Target, a DUF5776 domain-containing protein from Rummeliibacillus sp. TYF005: MNRRNAEKRLFDTPVKKSTSKDSPQVGTNTYYTTNPGKVKLLASCNLYTSVEFNDKTKSGLSYPKGTVFTVNGIKKSKNGVPRLIVSNGKFVLTANKEYVKKV

Starting nanobody: QVQLVESGGGLVQPGGSLRLSCVASGFTFSNSYMNWFRQAPGKEREFVAGVDFPTGKTYYADSVKGRFTVSRDDAKNTVYLQMNSLKPEDTGVYYCKREDLDGRPDLWGQGTQVTVSS

In silico complex, binder last:
Amino acid sequence: MNRRNAEKRLFDTPVKKSTSKDSPQVGTNTYYTTNPGKVKLLASCNLYTSVEFNDKTKSGLSYPKGTVFTVNGIKKSKNGVPRLIVSNGKFVLTANKEYVKKV
Amino acid sequence: QVQLVESGGGLVQPGGSLRLSCVASGFTFSNSYMNWFRQAPGKEREFVAGVDFPTGKTYYADSVKGRFTVSRDDAKNTVYLQMNSLKPEDTGVYYCKREDLDGRPDLWGQGTQVTVSS
Repeated sequence: MNRRNAEKRLFDTPVKKSTSKDSPQVGTNTYYTTNPGKVKLLASCNLYTSVEFNDKTKSGLSYPKGTVFTVNGIKKSKNGVPRLIVSNGKFVLTANKEYVKKV
Repeated sequence: QVQLVESGGGLVQPGGSLRLSCVASGFTFSNSYMNWFRQAPGKEREFVAGVDFPTGKTYYADSVKGRFTVSRDDAKNTVYLQMNSLKPEDTGVYYCKREDLDGRPDLWGQGTQVTVSS
């Protein structure tokens, strides 16, 4: 867990509801919104223990580009961001089409 | 080949200025907090300043407020730290860190040395 006070302030920013010029937009083309079946990583990705991505929910596992996951389901974070359920329901992976690709 | 590279460090007199650069290769800064940290010898890394790319909001440690400014040049894939009114206590290795918002791991640069000394 990150212990730095200034990072706590950054974490408190309500960024997940905002759109930015460089953020993935909440929309059908930014994220998979239905279960893609299998995905291949286009970049290294963490696995999480929750649909809420933060330091407390990092599993400590990350996998390199090219890794393939079978997707067990799809759920949304509290801010409506889709997430892929993987590893027989144990972990959560990003649904961002820049980071994962249906295969 | 995904990396962050800091530059612009050096030796400067107290009261002087430096501008650090953090250039990304192999990715863009979208969906990230881009943060500057520093580490003095024998101490843990500490947060200095950062920017939330989705919102554009910037943040500063109390010790640097009013003296340091974070900025960005998206066309150059670069984040800057303008450091003014430098003090000996600002001495250390300055690191750029990407904290991804959508599931990529944290990424650290190699660091650039800043020394504030007579």

Residues are numbered sequentially along each chain, without an antibody scheme. The starting nanobody placed CDR3 against a loop-rich site comprising target Tyr31, Ser44, Asn46, Arg83, Thr94, Asn96 and Tyr99. Binder Phe47 and Tyr59 rested on a helix near the target's N-terminus. All structures and binding changes were computed, and none was measured in the laboratory. Each mutant was built from and compared with the best design to that point, termed the template.

## Mutant 1: R104N

When R104N was introduced into the template, predicted binding declined sharply. Arg104 in CDR3 had packed on target Tyr99 and hydrogen-bonded to it, whereas the mutant could not be placed reliably. Asparagine is also polar, but probably lacked the reach to lie along the ring.

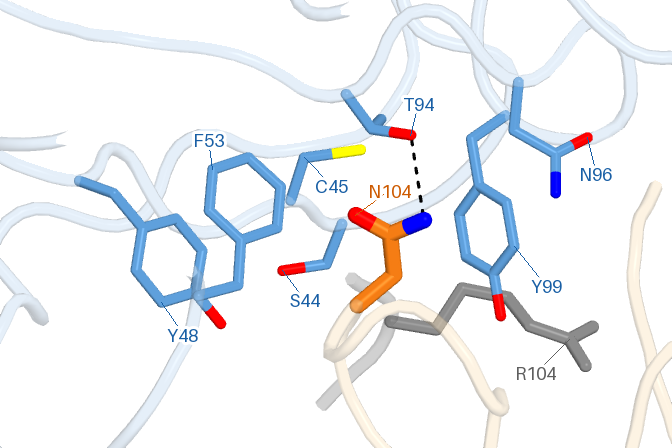
R104N near target Ser44, Asn96 and Tyr99, with the old side chain in gray, the new one in orange and target residues in blue. In every panel, a dashed line is a polar contact in that particular model; a bond that most other predictions lack is treated as absent in the text.

## Mutant 2: D100W

Grafting D100W onto the template greatly loosened its predicted grip. Asp100 in CDR3 had also packed against target Tyr99 and hydrogen-bonded to it. No dependable complex was obtained with tryptophan, suggesting that a bulky indole could not stand in for the small carboxylate.

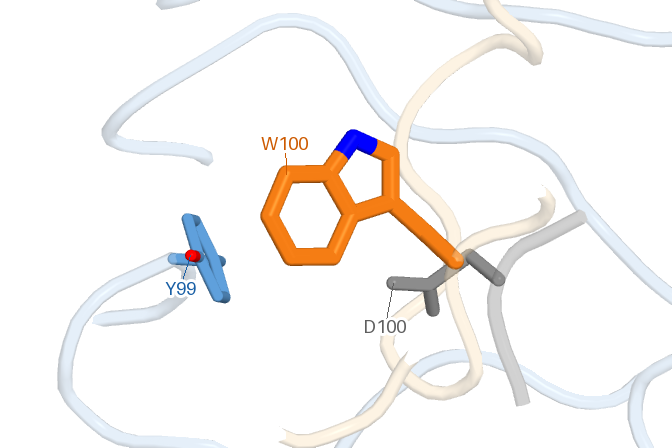
D100W beside target Tyr99.

## Mutant 3: L101Y

Of the template and the L101Y mutant, the better predicted binder was the mutant. Leu101 in CDR3 had only grazed target Phe53 and Arg83, and tyrosine likewise only grazed Lys21 and Phe53, so direct contact did not explain the gain. The binder shifted, however: its Asn31 gained a hydrogen bond to target Tyr99 and its Tyr59 packed on target Thr13, while its Asp102 stopped packing on Tyr99. L101Y was carried forward.

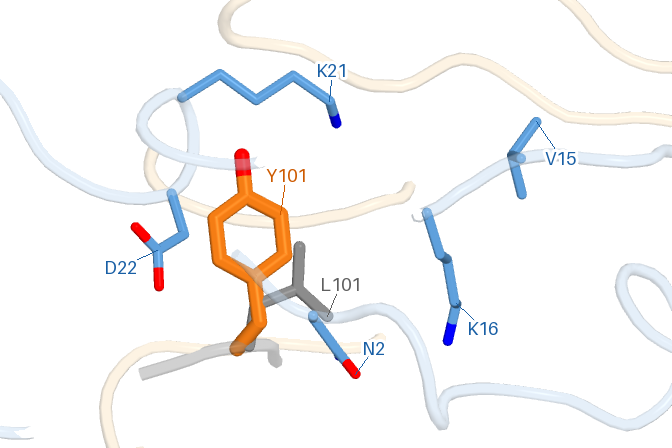
L101Y with target Val15, Lys16 and Lys21.

## Mutant 4: Y33G and R104Y

Once Y33G and R104Y were introduced, the modelled interaction weakened markedly. Tyr33 in CDR1 had made only marginal contact with target Lys21, while binder Arg104 had packed on target Ala43 and Tyr99 and hydrogen-bonded to the latter. The mutant had no trustworthy binding mode. Loss of the arginine was a plausible cause, given R104N, but the mutations were not separated.

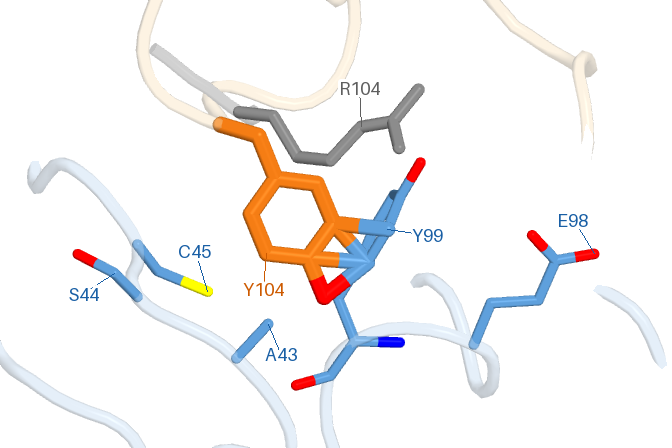
R104Y with target Ala43, Glu98 and Tyr99.

## Mutant 5: E99W

Judged against the template, the E99W mutant's predicted hold was firmer. Glu99 in CDR3 had made no persistent contact, whereas tryptophan hydrogen-bonded to target Asp55. An indole NH can donate to a carboxylate, which a glutamate would tend to repel.

As the binder moved, its Asn31 gained a hydrogen bond to target Asn29, and its Asp102 packed on target Tyr99 again. Binder Ser30 lost a hydrogen bond to target Glu98, and binder Tyr59 left target Thr13. The template now carried L101Y and E99W.

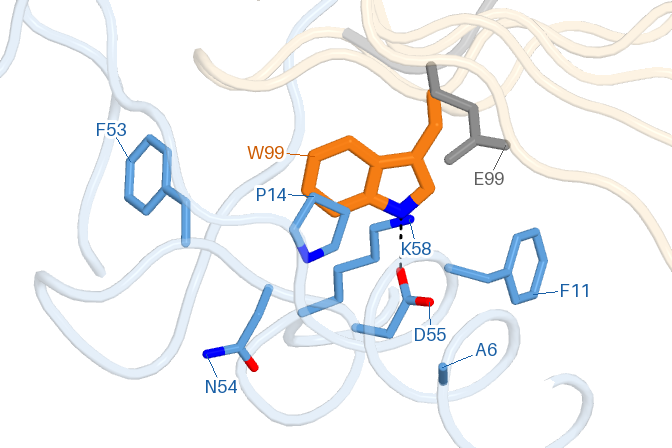
E99W with target Phe53, Asp55 and Lys58.

## Mutant 6: W99M

When W99M was introduced, computed binding fell steeply, and the binder's placement became uncertain. Methionine is hydrophobic but has neither a ring nor a donor for target Asp55. Nonpolar bulk alone therefore seemed insufficient at this CDR3 position.

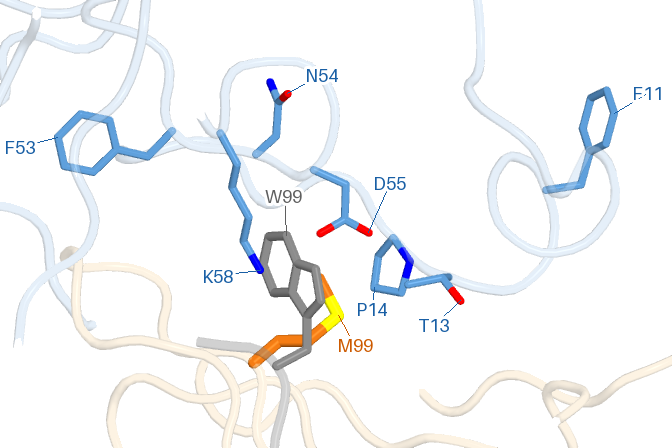
W99M with target Phe11, Phe53 and Asp55.

## Mutant 7: N31G

Grafting N31G onto the template loosened its predicted grip considerably. Asn31 in CDR1 had hydrogen-bonded to target Asn29 and Tyr99, and glycine made no lasting contact. In the altered pose, binder Asp100 also ceased to pack on target Tyr99, so the amide may have helped to seat CDR3.

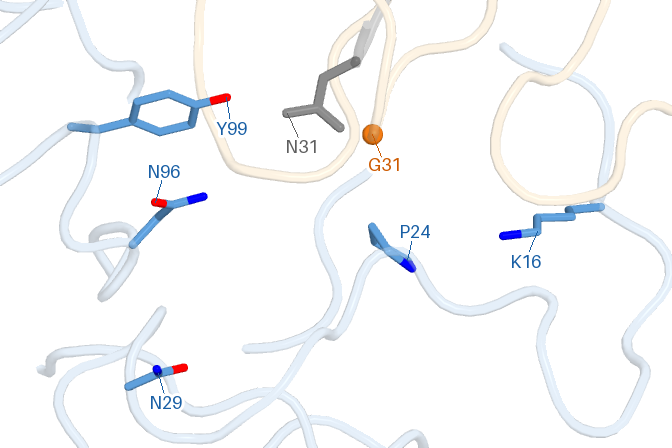
N31G with target Asn29, Asn96 and Tyr99.

## Mutant 8: G103A

Of the template and the G103A mutant, the template was by far the better predicted binder. Gly103 in CDR3 had formed a backbone-to-backbone hydrogen bond with target Asn46, and alanine yielded no reliable complex. The added methyl may have crowded this close approach or disfavored a loop conformation accessible to glycine.

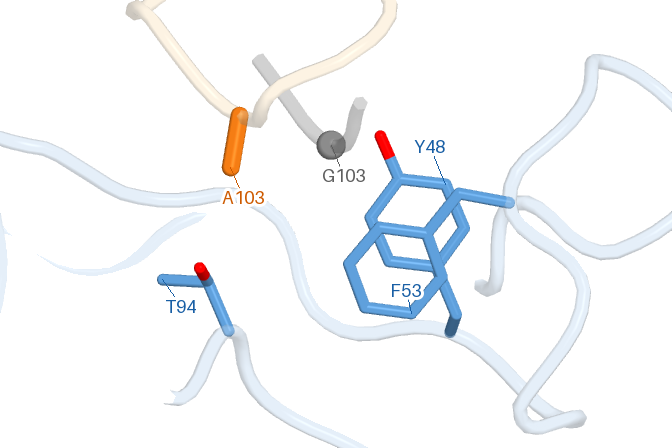
G103A with target Tyr48, Phe53 and Thr94.

## Mutant 9: D102G

Once D102G was introduced, the predicted interaction weakened severely. Asp102 in CDR3 had formed a salt bridge with target Arg83, hydrogen bonds with Tyr31 and Asn96, and a backbone hydrogen bond with Thr94, while packing on Tyr31 and Tyr99. The glycine mutant could not be positioned with confidence, consistent with the carboxylate anchoring the loop among these donors.

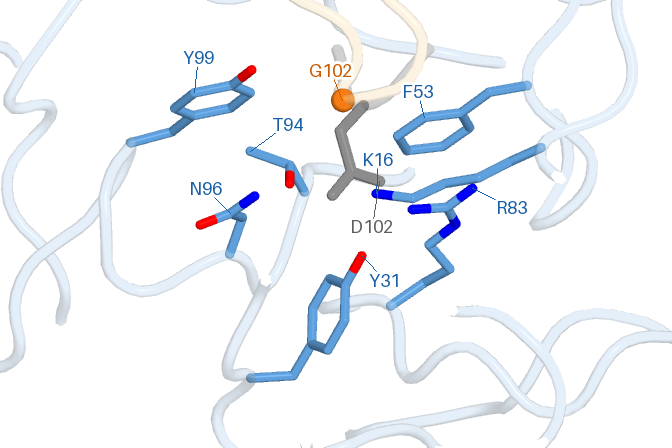
D102G, laid onto the template's pose, with target Tyr31, Arg83 and Asn96.

## Mutant 10: Y33S

Judged against the template, the Y33S mutant's modelled hold was looser. In this template, Tyr33 of CDR1 packed on target Leu10. Serine made no stable contact and the binder shifted, presumably because the short side chain could not reach the leucine.

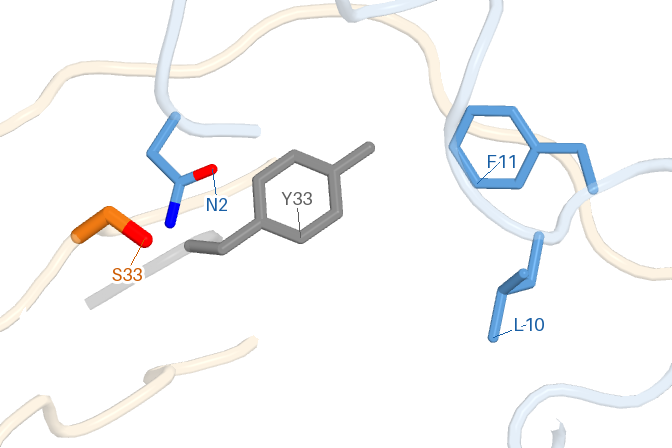
Y33S with target Asn2, Leu10 and Phe11.

## Mutant 11: Y101P

When Y101P was introduced, predicted binding declined. Tyr101 in CDR3 had by now settled against target Pro14 and Val15, whereas proline only brushed Phe53 and Arg83. The pose changed, and binder Asn31 lost its hydrogen bond to target Tyr99. Both the missing aromatic surface and proline's constrained backbone may have contributed.

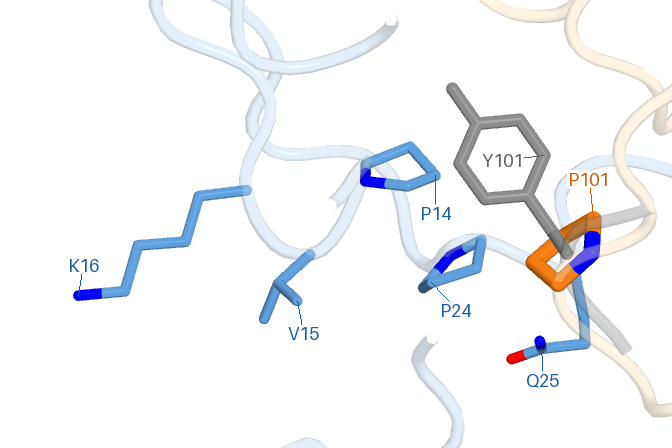
Y101P with target Pro14, Val15 and Lys16.

## Mutant 12: T55V and D102A

Grafting T55V and D102A onto the template greatly loosened its computed grip and left no credible pose. Thr55 in CDR2 had made no persistent contact, while binder Asp102 had engaged target Tyr31, Arg83 and Asn96 through a carboxylate that alanine lacks. The result resembled D102G, although an effect of T55V could not be excluded.

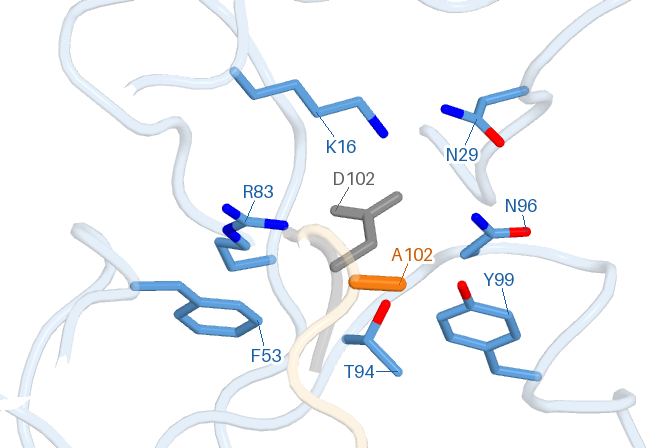
D102A, laid onto the template's pose, with target Arg83, Thr94 and Asn96.

## Mutant 13: N31W and P105Y

Of the template and the mutant carrying N31W and P105Y, the template was predicted to bind much better. Asn31 in CDR1 had hydrogen-bonded to target Asn29 and Tyr99, and Pro105 in CDR3 had packed on target Ser44, Cys45 and Asn46. The mutant's orientation was unresolved. Either large aromatic could have disrupted a position previously filled by a compact residue.

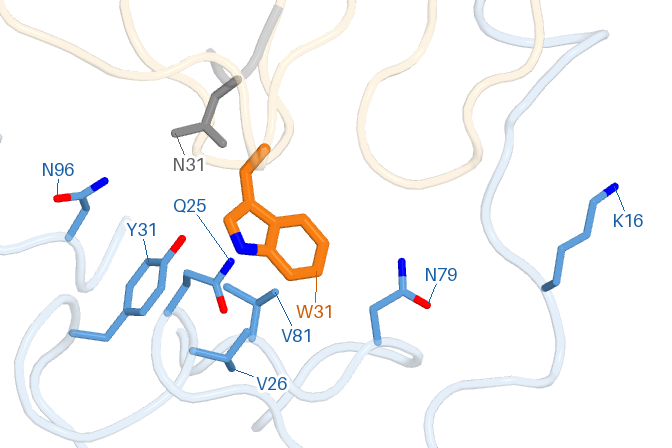
N31W with target Val26, Tyr31 and Asn96.

## Mutant 14: Y33F and Y101N

Once Y33F and Y101N were introduced, the modelled interaction weakened substantially. Phe33 in CDR1 preserved packing on target Leu10 and added Phe11. Asn101 in CDR3 lost the tyrosine's packing on target Pro14 and Val15 and scarcely reached Gln25. The binder moved, and its Asn31 lost the hydrogen bond to target Asn29. The contacts pointed toward Y101N as the cause, but neither mutation was tested alone.

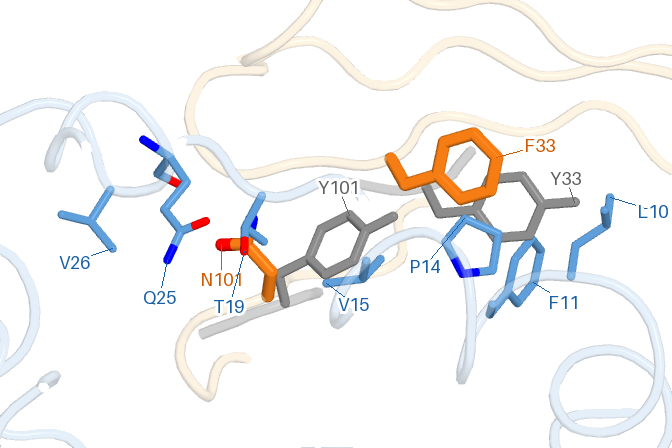
Y33F and Y101N with target Leu10, Phe11, Pro14 and Val15.

## Mutant 15: N31I

Judged against the template, the N31I mutant's predicted hold was looser. In a shifted pose, the CDR1 isoleucine lay only lightly against target Tyr31, Asn96 and Tyr99, without the asparagine's hydrogen bonds to Asn29 and Tyr99. The decline was smaller than with glycine, suggesting that bulk compensated in part for the missing amide.

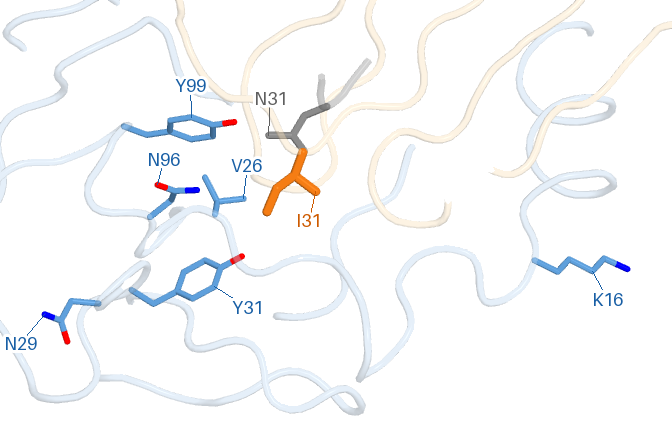
N31I with target Asn29, Tyr31 and Tyr99.

## Mutant 16: Y59H and P105T

When Y59H and P105T were introduced, predicted binding improved. Tyr59 in CDR2 had no steady contact in the template, whereas histidine packed on target Leu10. Pro105 in CDR3 had only packed on target Ser44, Cys45 and Asn46. Threonine retained the Ser44 and Cys45 packing and added side-chain and backbone hydrogen bonds to Ser44, in keeping with its hydroxyl and backbone NH, both absent from proline.

With the accompanying shift, binder Arg104 packed on target Ala43, and binder Asp106 no longer lay close to the like-charged target Asp55. The gain could not be assigned to either mutation, and both joined L101Y and E99W in the template.

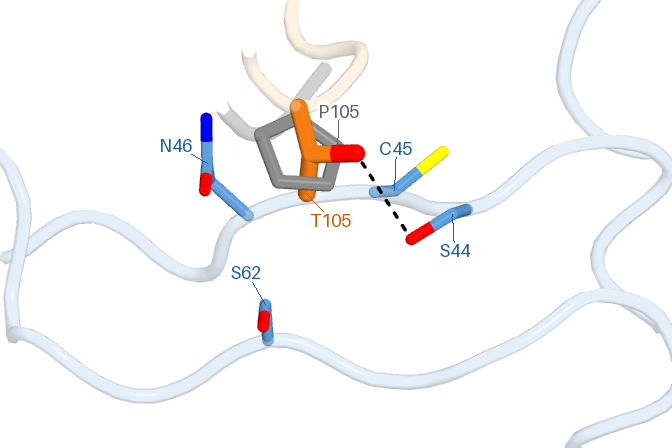
P105T with target Ser44, Cys45 and Asn46.

## Mutant 17: N35M and R104I

Grafting N35M and R104I onto the template loosened its predicted grip. Position 35 in CDR1 made no sustained contact with either side chain. In an adjusted pose, Ile104 in CDR3 kept the backbone hydrogen bond to target Asn46 and the packing on Tyr99, but lost the arginine's hydrogen bond to Tyr99 and its packing on Ala43. These losses could account for the decline, though N35M may have acted indirectly.

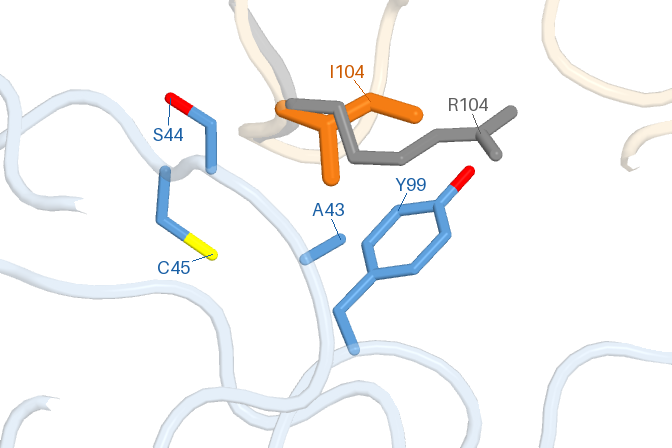
R104I with target Ala43, Ser44 and Tyr99.

## Mutant 18: D102Y

Of the template and the D102Y mutant, the template was much the better predicted binder. As the binder shifted, the CDR3 tyrosine packed on target Asn29, Tyr31 and Tyr99 and retained the hydrogen bond to Tyr31 and the backbone bond to Thr94. The salt bridge to target Arg83 and the hydrogen bond to Asn96 were lost. Aromatic packing apparently could not replace the compact, charged aspartate.

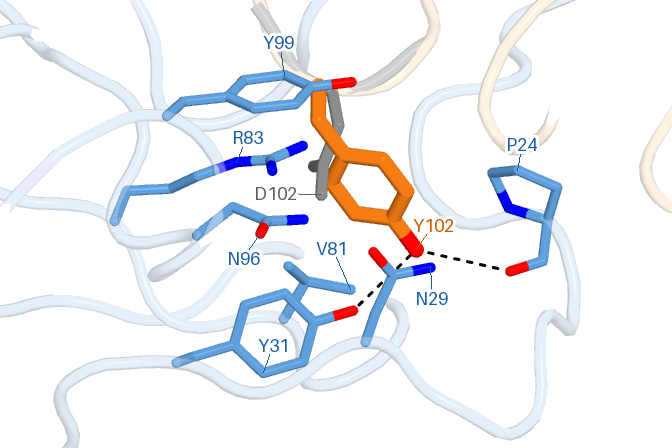
D102Y with target Asn29, Tyr31, Arg83 and Asn96.

## Final design and requirements of the site

The best design was mutant 16, carrying Y59H, E99W, L101Y and P105T: QVQLVESGGGLVQPGGSLRLSCVASGFTFSNSYMNWFRQAPGKEREFVAGVDFPTGKTHYADSVKGRFTVSRDDAKNTVYLQMNSLKPEDTGVYYCKRWDYDGRTDLWGQGTQVTVSS

Its interface was modelled with confidence, and it was predicted to bind far better than the starting nanobody. The complex included salt bridges from binder Glu44 to target Arg4 and from binder Asp106 to target Lys58, while framework Phe47 packed on target Ala6. These binder positions were not varied.

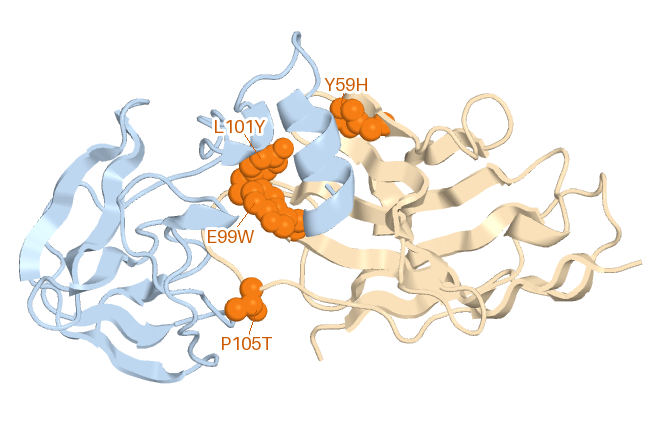
The final complex, with the target in pale blue, the binder in pale orange and side chains that differ from the start as orange spheres.

The predictions favored an interface carried by CDR3. At its core, binder Asp102 supplied a small acid for target Arg83, Tyr31 and Asn96, and binder Gly103 allowed backbone pairing with target Asn46. Target Tyr99 was best met by polar binder side chains: the short Asp100, the long Arg104 and, from CDR1, the Asn31 amide.

Around this core, the predictions favored an aromatic donor at binder position 99, where tryptophan met target Asp55. They also favored tyrosine at 101, although it was not among the final steady contacts, and tyrosine over serine at 33. Thr105, bonded to target Ser44, and His59, packed on target Leu10, were supported only as a pair.

The changes to avoid, by the same predictions, were loss of the acid at binder position 102, bulk at 100, even a methyl at 103, methionine at 99, proline at 101, and replacement of Asn31 or Arg104 with any of the residues tried.